Designing a nanobody against a cupin domain protein

The target is a cupin domain-containing protein from Hyphomicrobiales.

Target sequence: MPRPLLIDPKDCADEKWSDPNRGSYRYRQMLSSSVTDSDSFAAGIMAFSAGDQWAVHRHPEAEIYFGLEGEADVEVDGRLYRLKPETLLFIPGGSFHGVPPTPGRFRFFYAFATDRLENISYTFRDEA

Starting nanobody, numbered sequentially along the chain: EVQLVESGGGLVQAGGSLRLSCVASGILVEEVVLAWYRQPPGNERDWVATIFGEKIHYADSVKGRFTVSRDNAKNTLYLQMNSLEPEDTATYYCWDFGGNIWGQGTLVTVSS

All structures and binding effects described here are computed predictions, and none has been measured.

The first design makes the substitution Phe52→Ser in the nanobody's CDR2, and it is predicted to bind far worse than the starting sequence. Phe52 rests against the target's Leu80, a nonpolar side chain on a strand. With serine, the nanobody has no reliably modelled position on the target. A small polar residue probably cannot cover the leucine as the ring does. The starting sequence remains the incumbent, the best design so far.

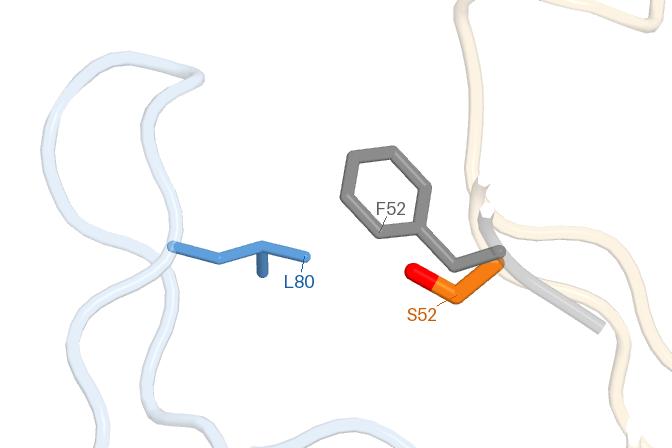
Phe52→Ser beside the target's Leu80, with the old side chain in gray, the new one in orange and target residues in blue. Each close-up shows one of several predicted models, with close polar atoms joined by dashes; only those that persist from model to model count as bonds in the text.

The next design combines Val33→Asn/Phe52→Tyr/His57→Ile/Asn100→Pro, and computed binding goes down sharply. In the incumbent, Val33 of CDR1 touches the target's Pro100, while Phe52 and His57 of CDR2 meet its Leu80 and Pro103. Asn100 of CDR3 hydrogen bonds to the target's Asp126. The variant's placement is uncertain, so its new contacts cannot be read. Added polarity beside nonpolar residues and the loss of a hydrogen bond donor are plausible costs, but no single substitution can be blamed.

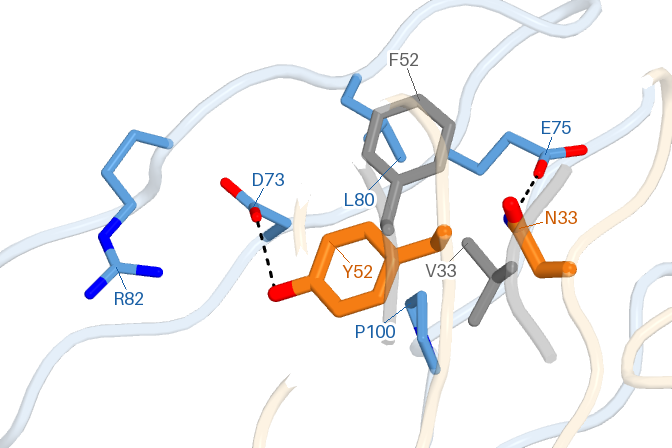
Phe52→Tyr and Val33→Asn, with the target's Asp73, Glu75, Leu80, Arg82 and Pro100.

Phe97→Glu, in CDR3, is predicted to be severely damaging. The phenylalanine lies against the target's Val56, Glu75 and the stretch Gly98, Val99 and Pro100, a mostly nonpolar surface. The glutamate variant finds no dependable binding arrangement. A carboxylate here would presumably give up water only to face hydrocarbon and the like charge of Glu75.

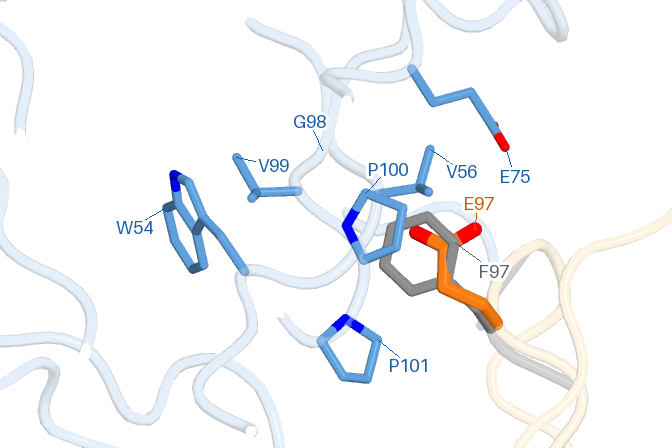
Phe97→Glu laid onto the earlier design's pose, with target residues including Val56, Glu75, Val99 and Pro100.

For Asn100→Trp in CDR3, the predicted effect is strongly negative. Asparagine touches and hydrogen bonds to the target's Asp126, whereas with tryptophan the complex cannot be modelled with confidence. The large indole may fit poorly in a space suited to a compact amide.

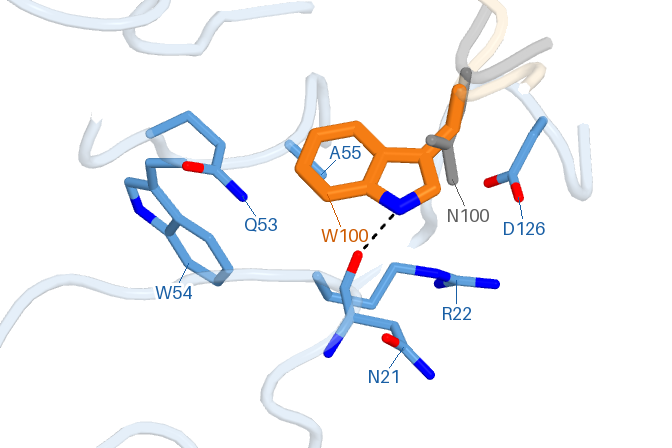
Asn100→Trp, with target residues including Asn21, Arg22, Ala55 and Asp126.

Phe97→Arg in the nanobody is expected to reduce affinity greatly. The ring's contacts around the target's Val56 and Val99 give way to an uncertain docking. Arginine could in principle pair with the target's Glu75, yet both charges have now fared badly. This suggests that the largely nonpolar surface matters more than its acidic residue.

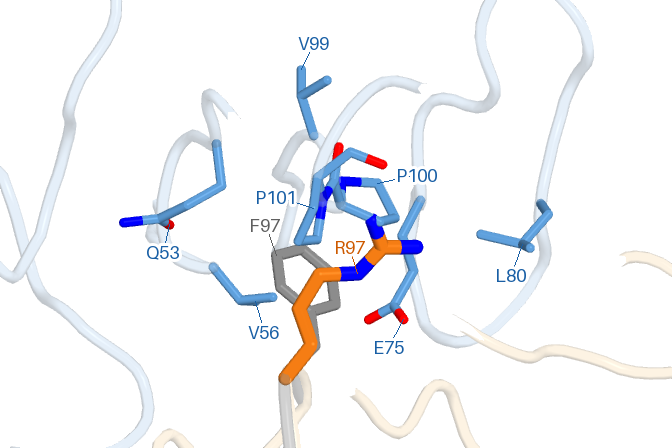
Phe97→Arg laid onto the earlier design's pose, with target residues including Val56, Glu75, Val99 and Pro100.

With Asn100→Lys, the nanobody is again predicted to bind much worse. Lysine might seem a natural partner for the target's Asp126, but no stable placement emerges to replace the asparagine's hydrogen bond. Taken with the tryptophan result, this suggests that a short, neutral polar side chain suits the position better than a long or bulky one.

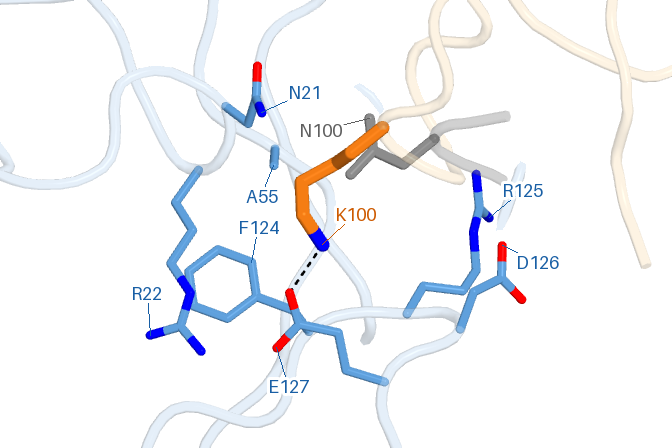
Asn100→Lys, with target residues including Asn21, Arg22, Arg125 and Asp126.

Lys55→Glu reverses a charge in CDR2, and computed binding goes up. Lysine forms a salt bridge with the target's Asp73 while sitting near the like charge of its Arg82. Glutamate does the opposite, pairing with Arg82 and lying near Asp73. Each has an attraction and a repulsion, so the contacts alone do not explain the gain. This design becomes the incumbent.

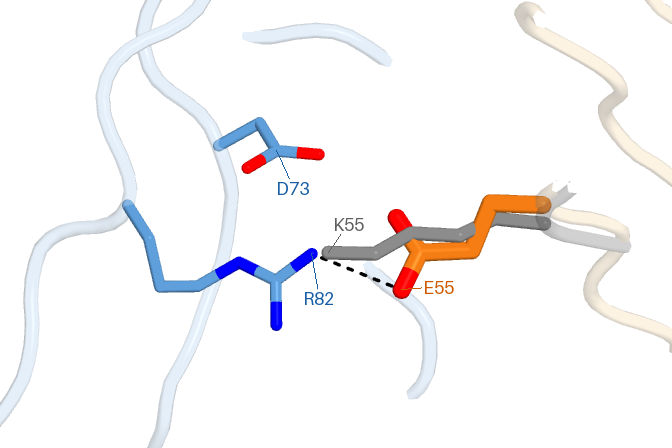
Lys55→Glu, with the target's Asp73 and Arg82.

Gly99→Tyr in CDR3 is predicted to be advantageous. Glycine only grazes the target's Asp126, whereas tyrosine reaches Arg125 and lies against it. Arginine's long chain and flat charged end offer a good surface for a large side chain, and this added contact is the likely source of the gain. The incumbent now carries both Glu55 and Tyr99.

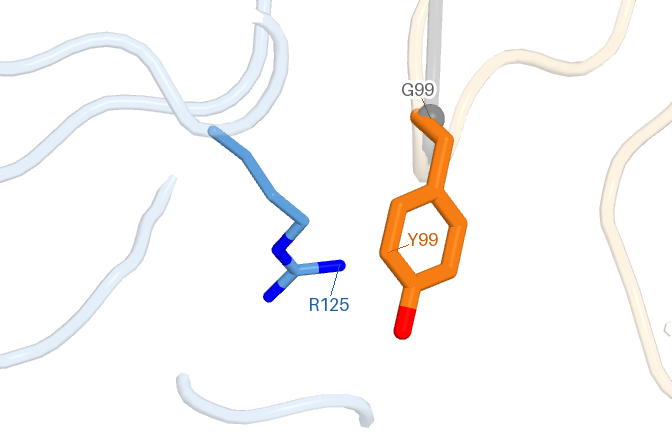
Gly99→Tyr, with the target's Arg125.

His57→Asp in CDR2 is expected to reduce affinity substantially. Both residues touch the target's Pro103, but the salt bridge between the nanobody's Glu55 and the target's Arg82 disappears. One reading is that a second negative charge so near Glu55 disturbs that pairing, in which case the cost depends on aspartate's neighbours. The incumbent keeps His57.

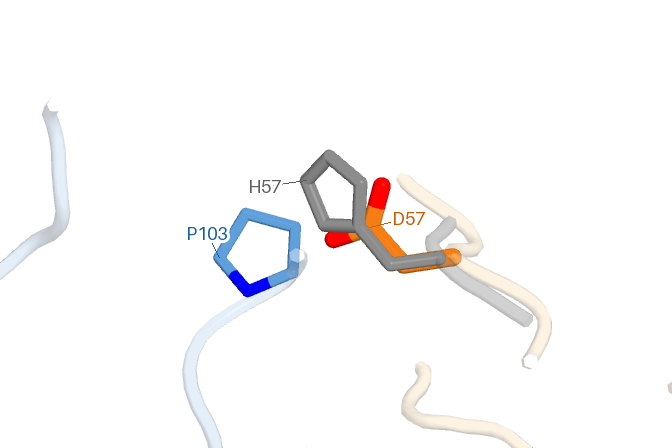
His57→Asp, with the target's Pro103.

Phe97→Ile keeps this CDR3 position nonpolar, and the predicted effect is heavily negative. Where phenylalanine spans the target's surface from Val56 to Pro100, isoleucine yields no trustworthy model of the complex. Hydrophobicity alone appears insufficient, perhaps because a shorter, branched side chain lacks the ring's reach and flat face.

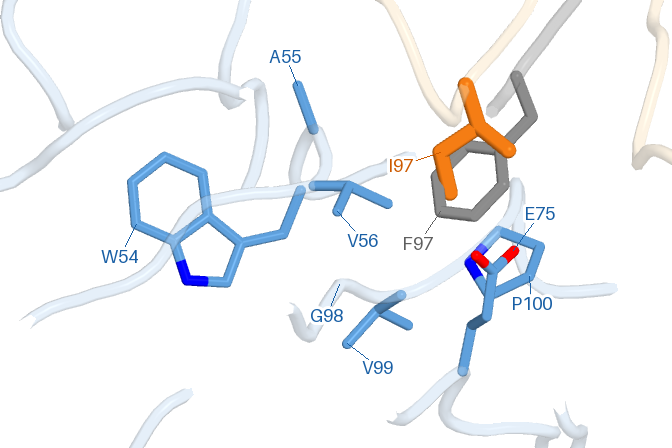
Phe97→Ile, with target residues including Val56, Glu75, Val99 and Pro100.

Computed binding also falls steeply with the nanobody substitution Phe97→His. Histidine retains contact with the target's Gly98, Val99 and Pro100 and adds hydrogen bonds to the backbone of Trp54 and Val99, but it loses Val56 and Glu75. The new bonds evidently do not compensate for a smaller, more polar ring. Groups that hydrogen bond at an interface must first give up bonds to water, so the net return can be small.

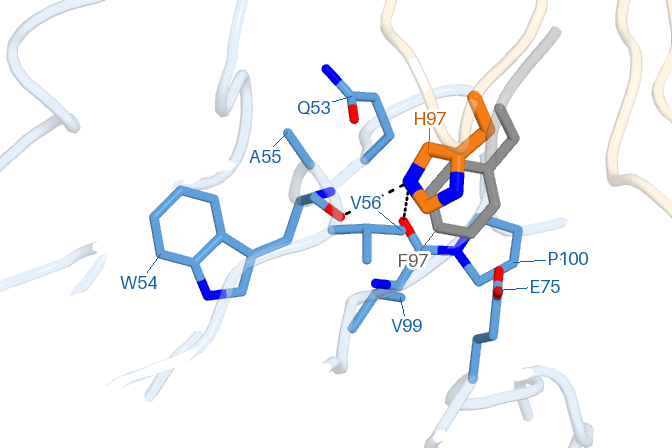
Phe97→His, with target residues including Trp54, Val56, Glu75 and Val99.

Tyr99→Phe in CDR3 is predicted to be tolerated, with essentially no change in binding. Phenylalanine rests on the target's Arg125 as tyrosine does, so the hydroxyl seems to contribute little. The incumbent retains Tyr99.

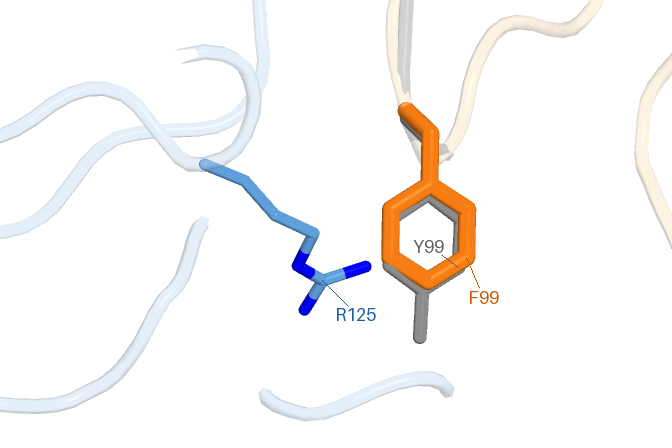
Tyr99→Phe, with the target's Arg125.

The combination Val33→Ile/Glu55→Lys/His57→Asp/Trp95→Tyr is expected to enhance affinity. In CDR1, the longer Ile33 keeps valine's contact with the target's Pro100 and also reaches Leu80. In CDR2, the restored Lys55 gives up the Arg82 salt bridge and only brushes the target's Asp73, while Asp57 stays against Pro103. In CDR3, Tyr95 keeps tryptophan's contact with the target's Pro101 but not with Gln53.

Unchanged nanobody residues adjust too. Trp47 shifts from the target's Pro101 to Pro103, Asn100 gains contact with Ala55, and Trp102 forms a hydrogen bond to the backbone of Asn21. No one substitution can be credited. Still, Asp57, so costly beside Glu55, is accommodated in a design with Lys55, which fits the idea that the neighbouring charges matter. All four substitutions pass into the new incumbent, alongside Tyr99.

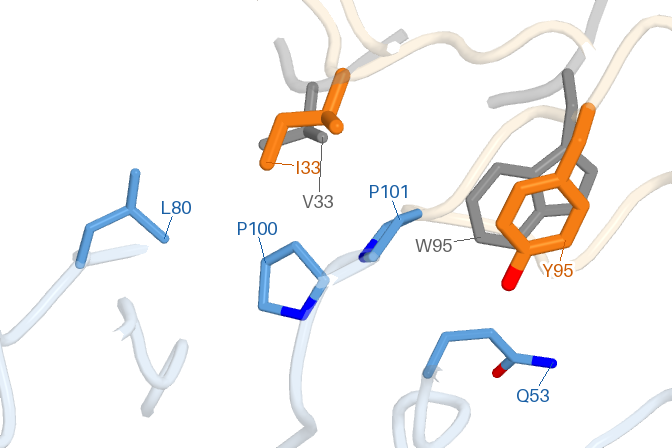
Trp95→Tyr and Val33→Ile, with the target's Gln53, Leu80, Pro100 and Pro101.

On this background, Phe97→Thr is predicted to be highly damaging. The nanobody's ring now touches the target's Pro101 as well as its earlier partners, and with threonine the binding position becomes uncertain. A small, partly polar side chain probably leaves most of this surface uncovered.

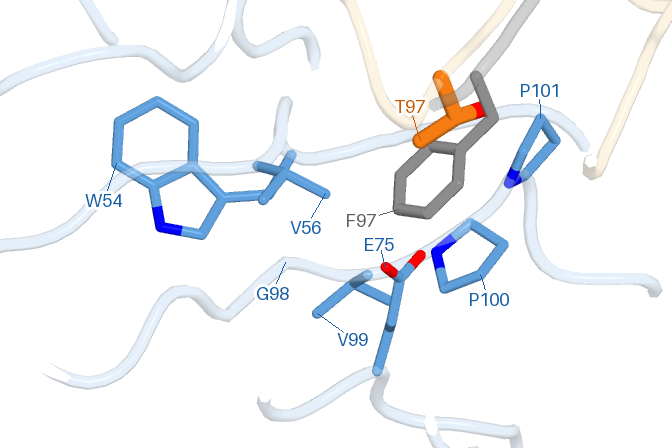
Phe97→Thr, with target residues including Val56, Val99, Pro100 and Pro101.

Tyr99→Phe, made in the new incumbent's CDR3, leaves computed binding about level. This time phenylalanine loses tyrosine's contact with the target's Arg125 and makes only a glancing one with Asp126. The contacts do not explain why this costs so little, but the exact placement of the side chain seems not to be critical.

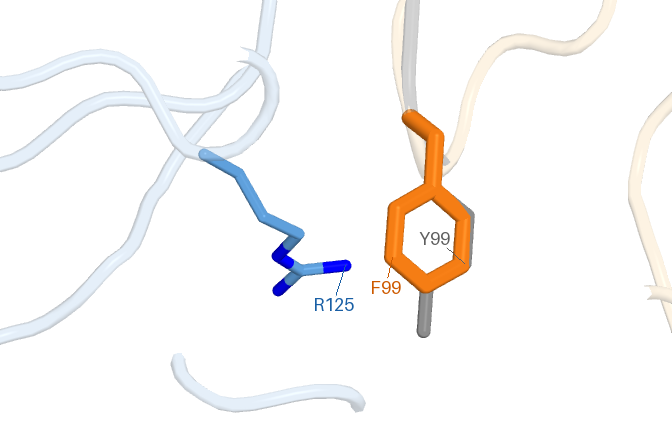
Tyr99→Phe, with the target's Arg125.

Tyr99→Met at the same position is also predicted to be neutral. The flexible methionine lies along the target's Arg125 and reaches Asp126 too. An aromatic ring thus appears unnecessary, and the earlier gain over glycine may come from simply having a sizeable side chain, which also restrains the loop. Tyr99 stays in the incumbent.

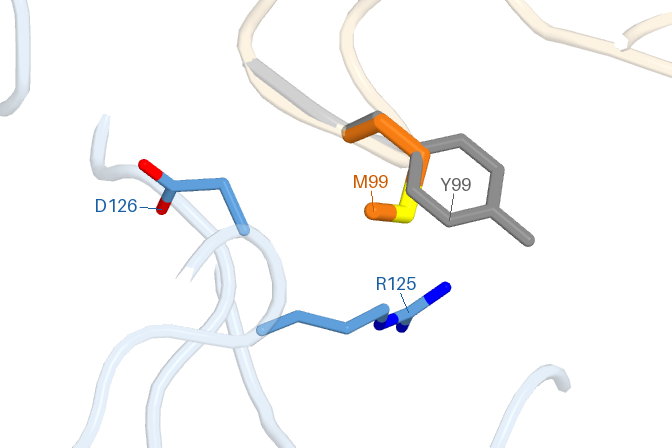
Tyr99→Met, with the target's Arg125 and Asp126.

A design with Tyr95→Val in CDR3 is predicted to bind far worse. Tyrosine sits against the target's Pro101, whereas valine makes no lasting contact with the target. Around it, the nanobody's Tyr37 loses its hydrogen bond to the target's Gly51 backbone, and Trp47 leaves Ala50 and picks up Pro101. The nanobody's Phe97 loses Glu75 while gaining Trp54 and Ala55. Aromatic faces pack well against proline, and the ring at 95 probably also holds its neighbours in place. The incumbent is unchanged.

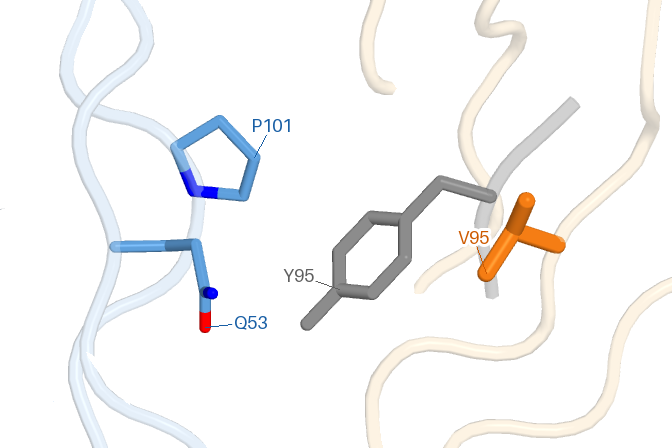
Tyr95→Val, with the target's Gln53 and Pro101.

The best design overall differs from the start by Val33→Ile/His57→Asp/Trp95→Tyr/Gly99→Tyr, with position 55 back at lysine. It is predicted to bind far better than the starting nanobody, and its interface is modelled with confidence.

Final sequence: EVQLVESGGGLVQAGGSLRLSCVASGILVEEVILAWYRQPPGNERDWVATIFGEKIDYADSVKGRFTVSRDNAKNTLYLQMNSLEPEDTATYYCYDFGYNIWGQGTLVTVSS

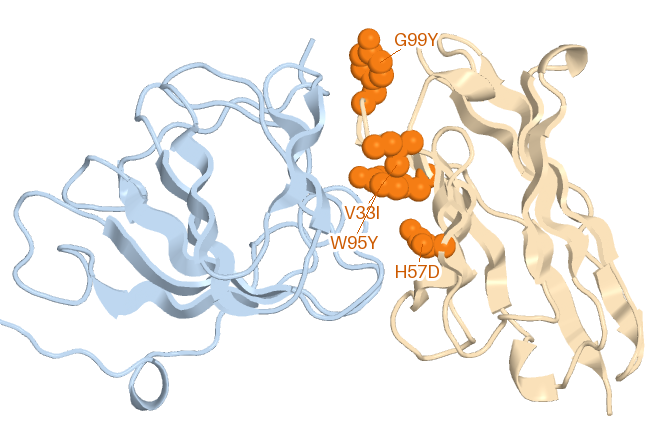
The whole final complex, with the target in pale blue, the nanobody in pale orange and the side chains that differ from the start as orange spheres.

Against this target, the predictions favor nonpolar and aromatic cover of the stretch from Gly98 to Pro103 and of nearby Val56 and Leu80. The nanobody does best with phenylalanine at 97, where charged, branched and smaller polar replacements all fare badly. They also favor an aromatic residue at 95 against the target's Pro101, and Phe52 with a nonpolar residue such as Ile33 at the target's Leu80. The nanobody's framework contributes through Trp47 and through hydrogen bonds from Tyr37 to the target's Gly51 and from Arg45 and Trp102 to its Asn21.

Elsewhere, the predictions favor keeping the nanobody's compact Asn100, which in the final design hydrogen bonds to the backbone of the target's Asn21, over tryptophan or lysine. Position 99, near the target's Arg125, prefers a sizeable side chain to glycine, with tyrosine, phenylalanine and methionine serving about equally. Charges at nanobody positions 55 and 57 are best chosen together. The changes the predictions most discourage are placing acidic residues at both of those positions and shrinking the rings at 52, 95 or 97 to small side chains.